A binder at this site had to cover nonpolar side chains without stranding the polar groups between them. The target, a DUF4375 domain-containing protein from Geobacteraceae, presented a patchwork of helices, strands and loops in which tryptophans and prolines lay among serines and acidic residues. The binder was a nanobody, numbered here sequentially along its chain. Nothing was measured: all structures and outcomes came from computational prediction.

Target sequence: MGVMRDVDIIWEELLDAFENRDPELVYLLDRLSGEIYLVPADYDDEGFWQEVAENSDQYLSIPGFDYEQERLLLYQFIQEIDNPHLRDMLTRAYAGKLPYGKVEEILSFYPDEMDHLEALRESHLSERIKRWLEEHDIFESDIL

Starting nanobody: EVQLVESGGGLVQAGGSLRLSCVASGIIFNLVLMAWYRQPPGNERDWVATIVPGYTLYADSVKGRFTVSRDNAKNTLYLQMNSLEPEDTATYYCWDNTNGIWGQGTLVTVSS

The starting design reached target Glu46 and Trp49 with CDR2, the Tyr59–Ser61 strand with CDR3, and Ala53 and Ser56 with its framework. Each trial made replacements in the running best and was compared with it.

## Trial 1

P53T/L57Y/T98M gave a predicted gain and became the running best. The pose shifted. In CDR2, Tyr57 kept the leucine's packing against target Glu46 and Trp49, adding hydrogen bonds to Trp49 and the backbone of Ala41 and Tyr43. Thr53, like the proline, rested on target Ala41. In CDR3, Met98 hydrogen-bonded through its backbone to target Ser61, Trp132 and His136. The tyrosine's hydroxyl plausibly helped, though no replacement was isolated.

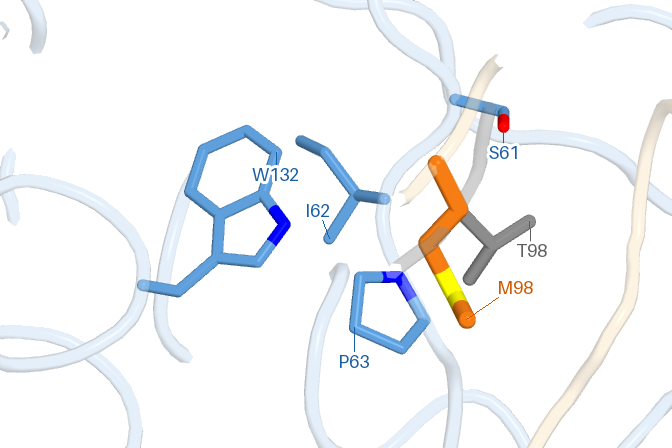
T98M beside target Ser61, Pro63 and Trp132, with the old side chain gray, the new one orange and target residues blue. Only one of the repeated predictions is pictured each time, with dashes for its possible hydrogen bonds; the text follows the consensus of the predictions, so the two can differ.

## Trial 2

N30S/Y57V/M98T produced a large predicted loss. No reliable pose emerged. Asn30 in CDR1 had lain against target Pro63, and valine could supply neither the ring nor the hydroxyl of binder Tyr57, but the cause remained unresolved.

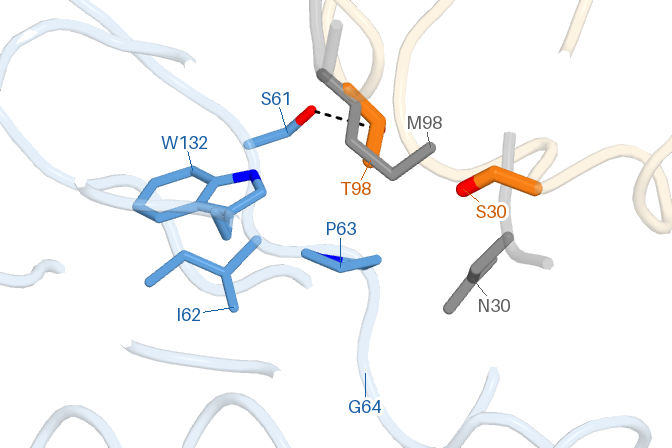
M98T and N30S with target Ser61, Pro63 and Trp132.

## Trial 3

F29Y/M98T was predicted to bind better and was carried forward. In CDR1, Phe29 had contacted target Pro63, Asp66 and Arg128; Tyr29 packed against Pro63 and Trp132 and hydrogen-bonded to the Trp132 backbone. The restored Thr98 kept the methionine's backbone bonds and added a side-chain bond to target Ser61. Either new hydroxyl may have contributed.

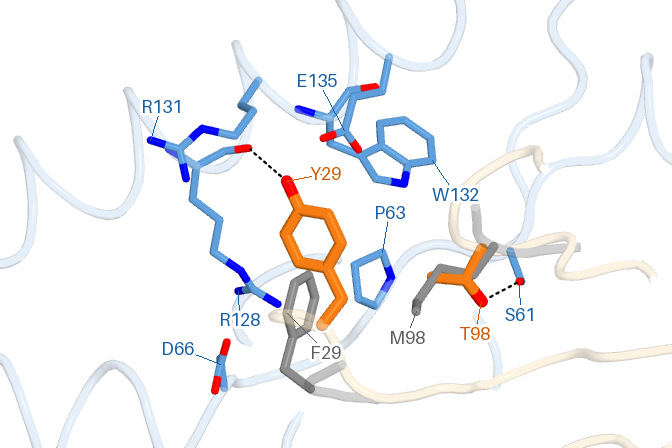
M98T and F29Y with target Ser61, Pro63, Arg128 and Trp132.

## Trial 4

Y29F/L33F/Y57K was predicted to be deleterious. In a shifted pose, Phe29 had no persistent partner, and CDR1 residue 33 moved from target Trp49 toward Val52, Ser56, Tyr59 and Ser61. Lys57 formed a salt bridge with target Glu54 but gave up the tyrosine's contacts with Ala41, Glu46 and Trp49. The charge pair apparently did not make up for what was lost.

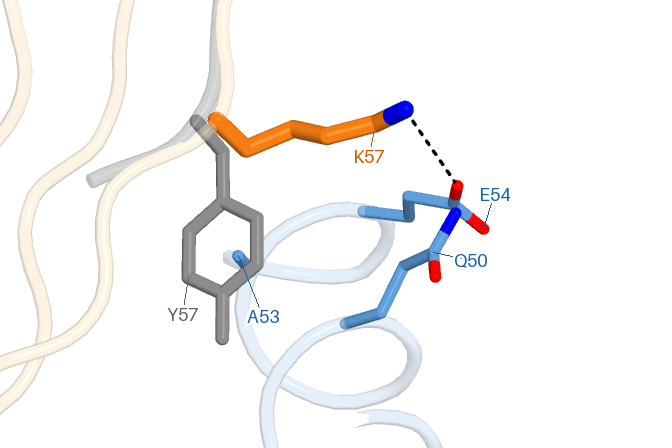
Y57K near target Gln50, Ala53 and Glu54, with the old binder laid onto the new pose.

## Trial 5

A large predicted loss followed Y29F/T53A. Phe29 again lost its hold on target Pro63 and Trp132, while Ala53, like the threonine, only grazed the target. Binder Tyr57 also lost its bond to the target Ala41 backbone. These changes did not clearly explain the size of the loss.

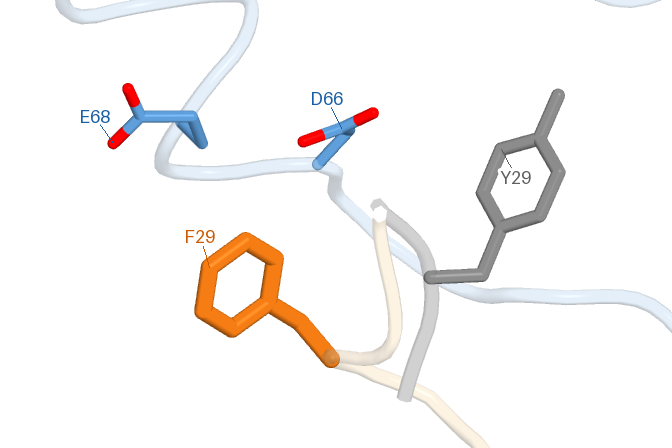
Y29F near target Asp66 and Glu68, with the old binder laid onto the new pose.

## Trial 6

T53V/Y57V was predicted to bind worse. Val53 gained packing on target Ala41 and Trp49, but the pose moved and Val57 settled against Gln50 and Ala53. Binder Val52 and Tyr55 both left target Ala41. As in trial 4, removing binder Tyr57 accompanied a rearrangement, suggesting that it helped position CDR2.

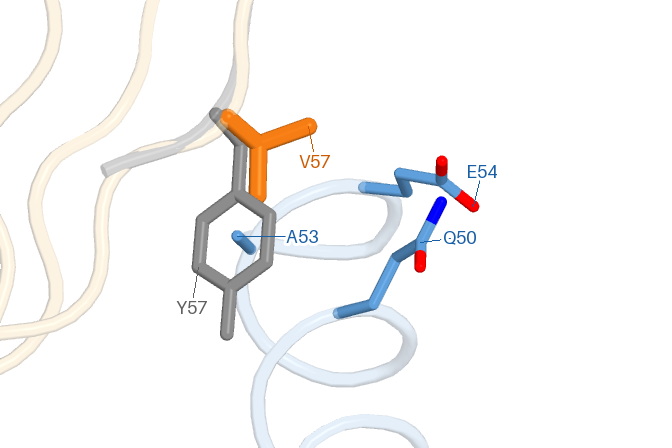
Y57V near target Gln50, Ala53 and Glu54, with the old binder laid onto the new pose.

## Trial 7

Y29T/V32I/T53V was predicted to be neutral, and the running best stayed. Thr29 made no lasting contact. Ile32 in CDR1 kept target Val26 and Ser61 but lost Pro63, while Val53 packed on Ala41. Binder Tyr29 was thus dispensable in this combination, perhaps because the other replacements compensated.

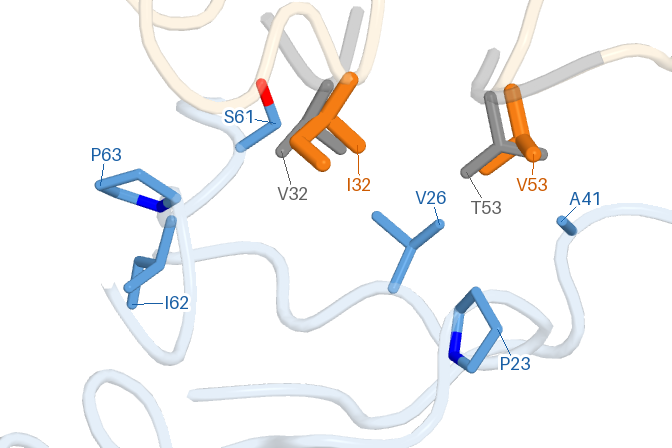
V32I and T53V with target Val26, Ala41, Ser61 and Pro63.

## Trial 8

Y29F/N97D brought a predicted loss. Phe29 again lacked a steady partner. In CDR3, Asp97 kept the asparagine's bonds to target Ser61 but lost the one to the Tyr59 backbone. A carboxylate cannot donate a hydrogen bond as an amide can, which may explain that change, although the loss could not be assigned to either replacement.

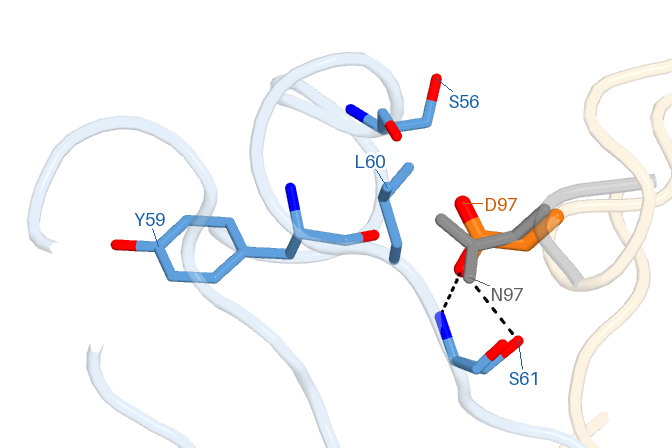
N97D beside target Ser56, Tyr59, Leu60 and Ser61.

## Trial 9

V52S/N99L was predicted to bind far worse. The complex could not be modelled with confidence. Binder Val52 in CDR2 had packed against target Ala41 and Trp49, a nonpolar patch probably ill suited to serine. Asn99 in CDR3 had only brushed target Glu135 and His136, though its replacement could also have mattered.

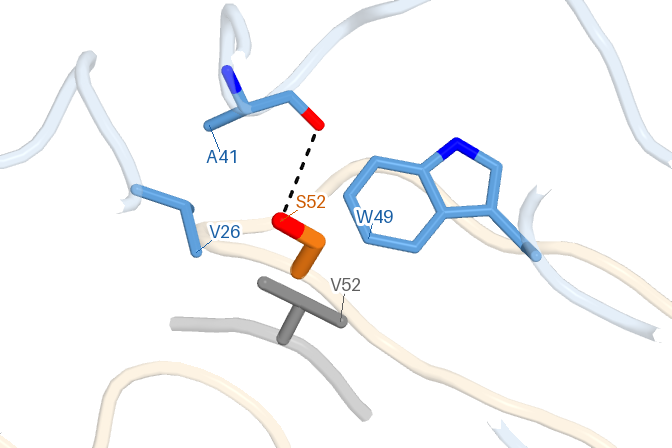
V52S with target Val26, Ala41 and Trp49.

## Trial 10

Y55N/N97I was predicted to be strongly deleterious. There was no dependable pose to inspect. The replacements removed the CDR2 ring that had covered target Ala41 and Asp42 and the amide that had bonded to Tyr59 and Ser61. Isoleucine's side chain cannot hydrogen-bond, so it may have left those strand groups unpaired.

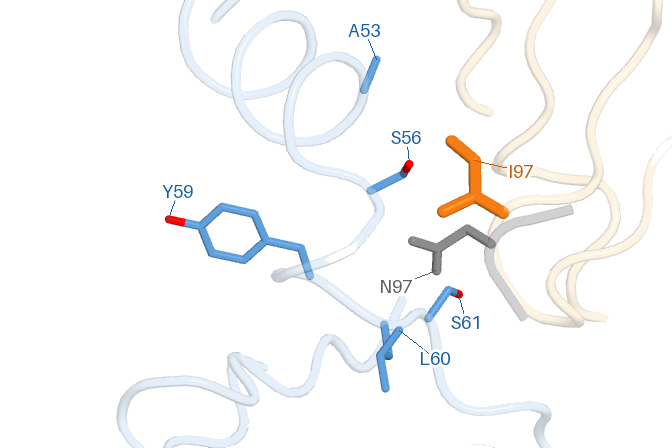
N97I with target Ser56, Tyr59, Leu60 and Ser61.

## Trial 11

With Y55I/Y57R, the predicted loss was large. Both CDR2 tyrosines were gone, and the binder's placement became uncertain. Arginine might seem suited to target Asp42 and Glu46, but the tyrosines' packing and backbone bonding probably mattered more than charge.

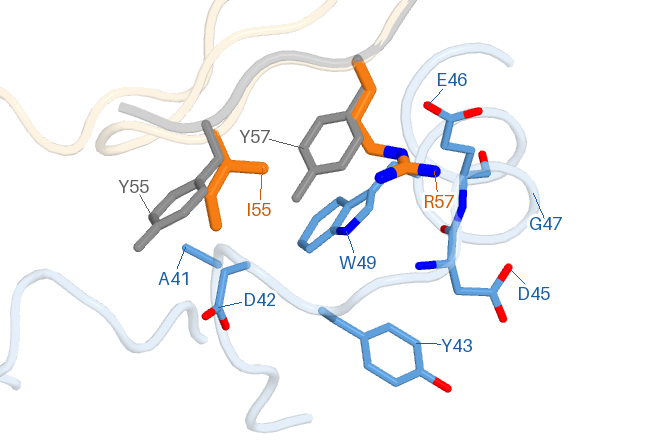
Y57R and Y55I near target Ala41, Asp42, Glu46 and Trp49, with the variant laid onto the earlier design's pose.

## Trial 12

T50K/N99D was predicted to bind worse. Thr50 in CDR2 had scarcely reached target Ala53; Lys50 packed against it and hydrogen-bonded to its backbone and to Ser56. Asp99 stayed peripheral. However, the pose shifted, and binder Asn30, Trp47 and Val52 lost contacts with target Phe65, Gln50 and Ala41, respectively. The longer lysine may have gained its bonds at their expense.

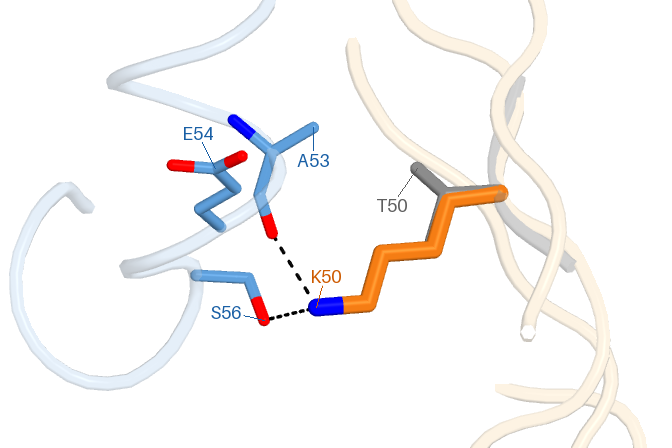
T50K near target Ala53, Glu54 and Ser56, with the old binder laid onto the new pose.

## Trial 13

V32E/T98S led to a large predicted loss. No trustworthy pose was found. Binder Val32 had nestled among target Val26, Ser61 and Pro63, where burying a carboxylate would probably be costly. Ser98 kept a hydroxyl but lacked the threonine's methyl group, which may have helped cover target Pro63.

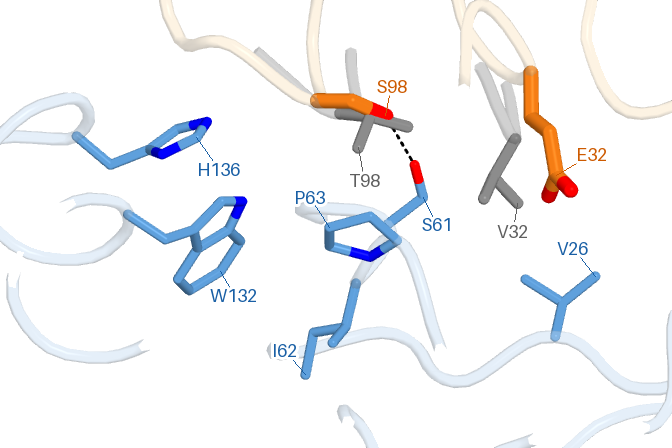
T98S and V32E with target Val26, Ser61, Pro63 and Trp132.

## Trial 14

L33Y/G100L was predicted to bind much worse. The binding mode was left undefined. Binder Leu33 had packed on target Trp49, and Gly100 in CDR3 had lain just within reach of His136. Both replacements added bulk, so crowding was a possible cause.

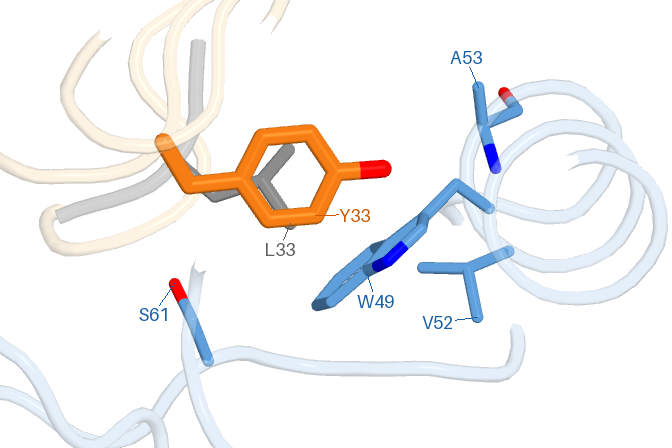
L33Y with target Trp49, Val52, Ala53 and Ser61.

## Trial 15

For Y29R/L33S, the prediction was a large loss. It yielded no convincing pose. Arg29 put a positive charge near target Arg128, and Ser33 offered little to pack against Trp49. Since trial 7 had tolerated losing binder Tyr29, the missing ring alone seemed an insufficient explanation.

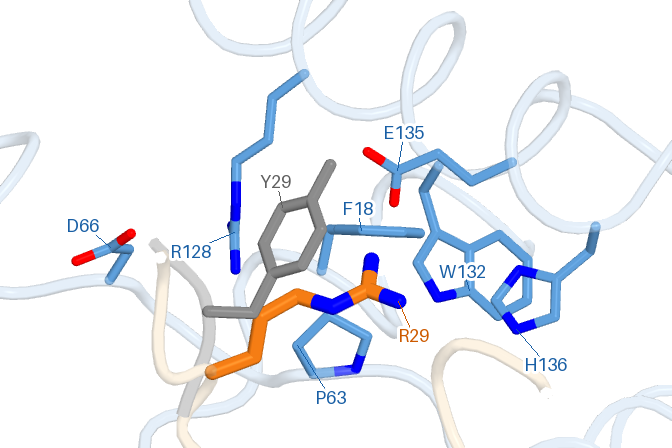
Y29R near target Pro63, Arg128 and Trp132, with the variant laid onto the earlier design's pose.

## Trial 16

T53W/Y57W/G100L was predicted to be highly deleterious. Trp53 reached target Pro23 and the Leu25 backbone, Trp57 spread across the Asp42–Trp49 region, and Leu100 packed on Ser56, Leu60 and His136. Yet position 57 lost its bond to the target Ala41 backbone, and binder Thr98 lost its backbone bond to Ser61. The extra packing brought no predicted benefit, and the contacts did not fully explain so steep a decline.

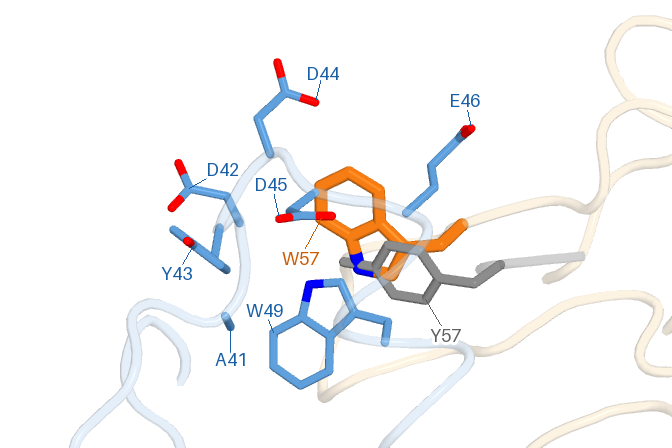
Y57W with target Ala41, Asp42, Tyr43, Glu46 and Trp49.

## Trial 17

N30S/L33I/N97H resulted in a predicted loss. Ser30 bonded to the target backbone at Pro63 instead of Phe65, and Ile33 left Trp49 for Ser61. His97 kept bonds to target Tyr59 and Ser61 and added contacts with Val52, Ser56 and Leu60. Meanwhile, binder Val32 lost target Ser61, and Thr98 lost its backbone bond to Trp132. The larger histidine may have disturbed its neighbours, though it was not tested alone.

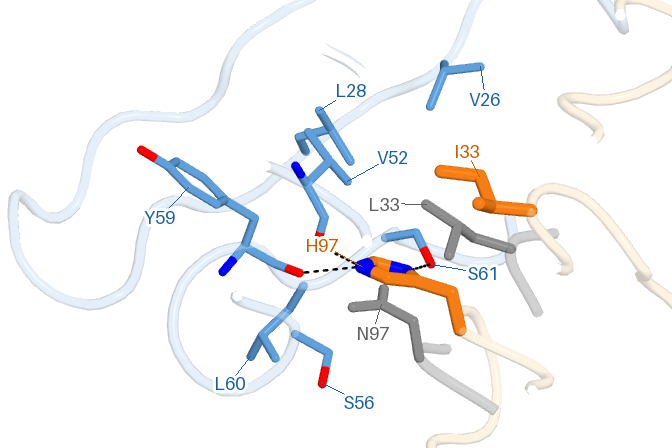
N97H and L33I with target Val52, Ser56, Tyr59 and Ser61.

## Trial 18

N30Q/L31I was predicted to be beneficial and became the running best. In CDR1, Gln30 gave up the asparagine's bond to the target Phe65 backbone, and Ile31, like the leucine, had no consistent partner. Farther away, binder Tyr58 gained a backbone hydrogen bond to target Glu46. The local contacts did not explain the gain; a change in loop shape was one possibility.

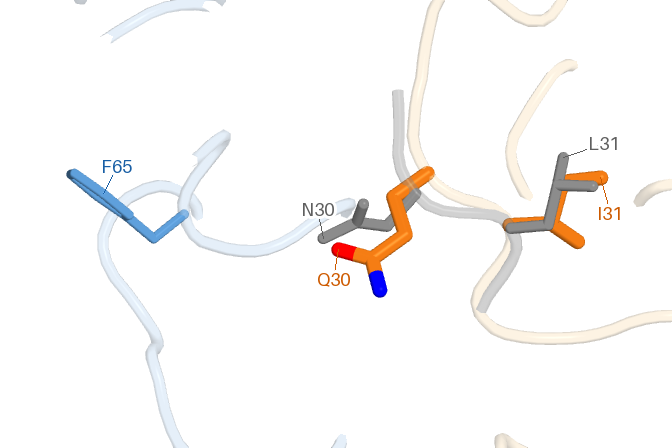
N30Q and L31I near target Phe65.

## The final design

The best design overall came from trial 18 and carried F29Y/N30Q/L31I/P53T/L57Y. It was predicted to bind far better than the start, with a confidently modelled interface.

Final sequence: EVQLVESGGGLVQAGGSLRLSCVASGIIYQIVLMAWYRQPPGNERDWVATIVTGYTYYADSVKGRFTVSRDNAKNTLYLQMNSLEPEDTATYYCWDNTNGIWGQGTLVTVSS

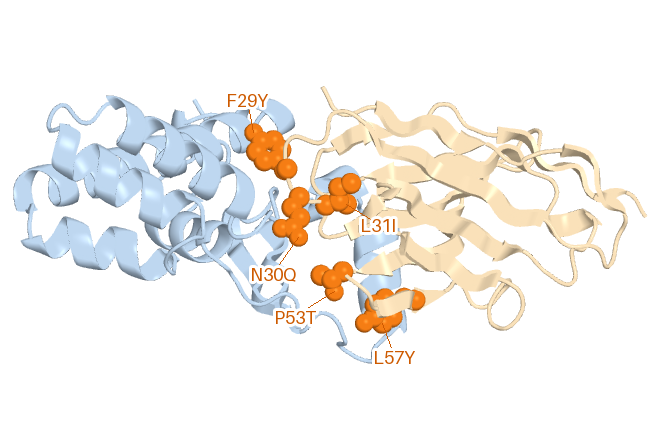
The final complex, with the target pale blue, the binder pale orange and side chains that differ from the start as orange spheres.

## What the target wanted

The predictions favored nonpolar packing combined with hydrogen bonds to the target backbone. Because replacements always came in groups, these preferences remained inferences.

In CDR2, they favored Tyr57, which covered target Glu46 and Trp49 while bonding to the Ala41 and Tyr43 backbone, and an aromatic Tyr55 against target Glu24, Ala41 and Asp42. Modest hydrophobic side chains suited binder positions 32, 33 and 52, around target Val26 and Trp49. In the framework, Tyr37, Trp47 and Lys63 supported this face, the lysine pairing with target Glu46.

In CDR3, they favored a small amide at 97 to bond with target Tyr59 and Ser61, and threonine at 98, whose backbone also reached Trp132 and His136. Binder Tyr29 suited target Pro63 and Trp132, although it was not indispensable.

They disfavored variants that put polar or charged groups at binder positions 32 or 52, replaced the CDR2 tyrosines, or added bulk at 33, 50 or 100. New contacts, even a salt bridge, repeatedly came with a predicted loss when established ones were displaced.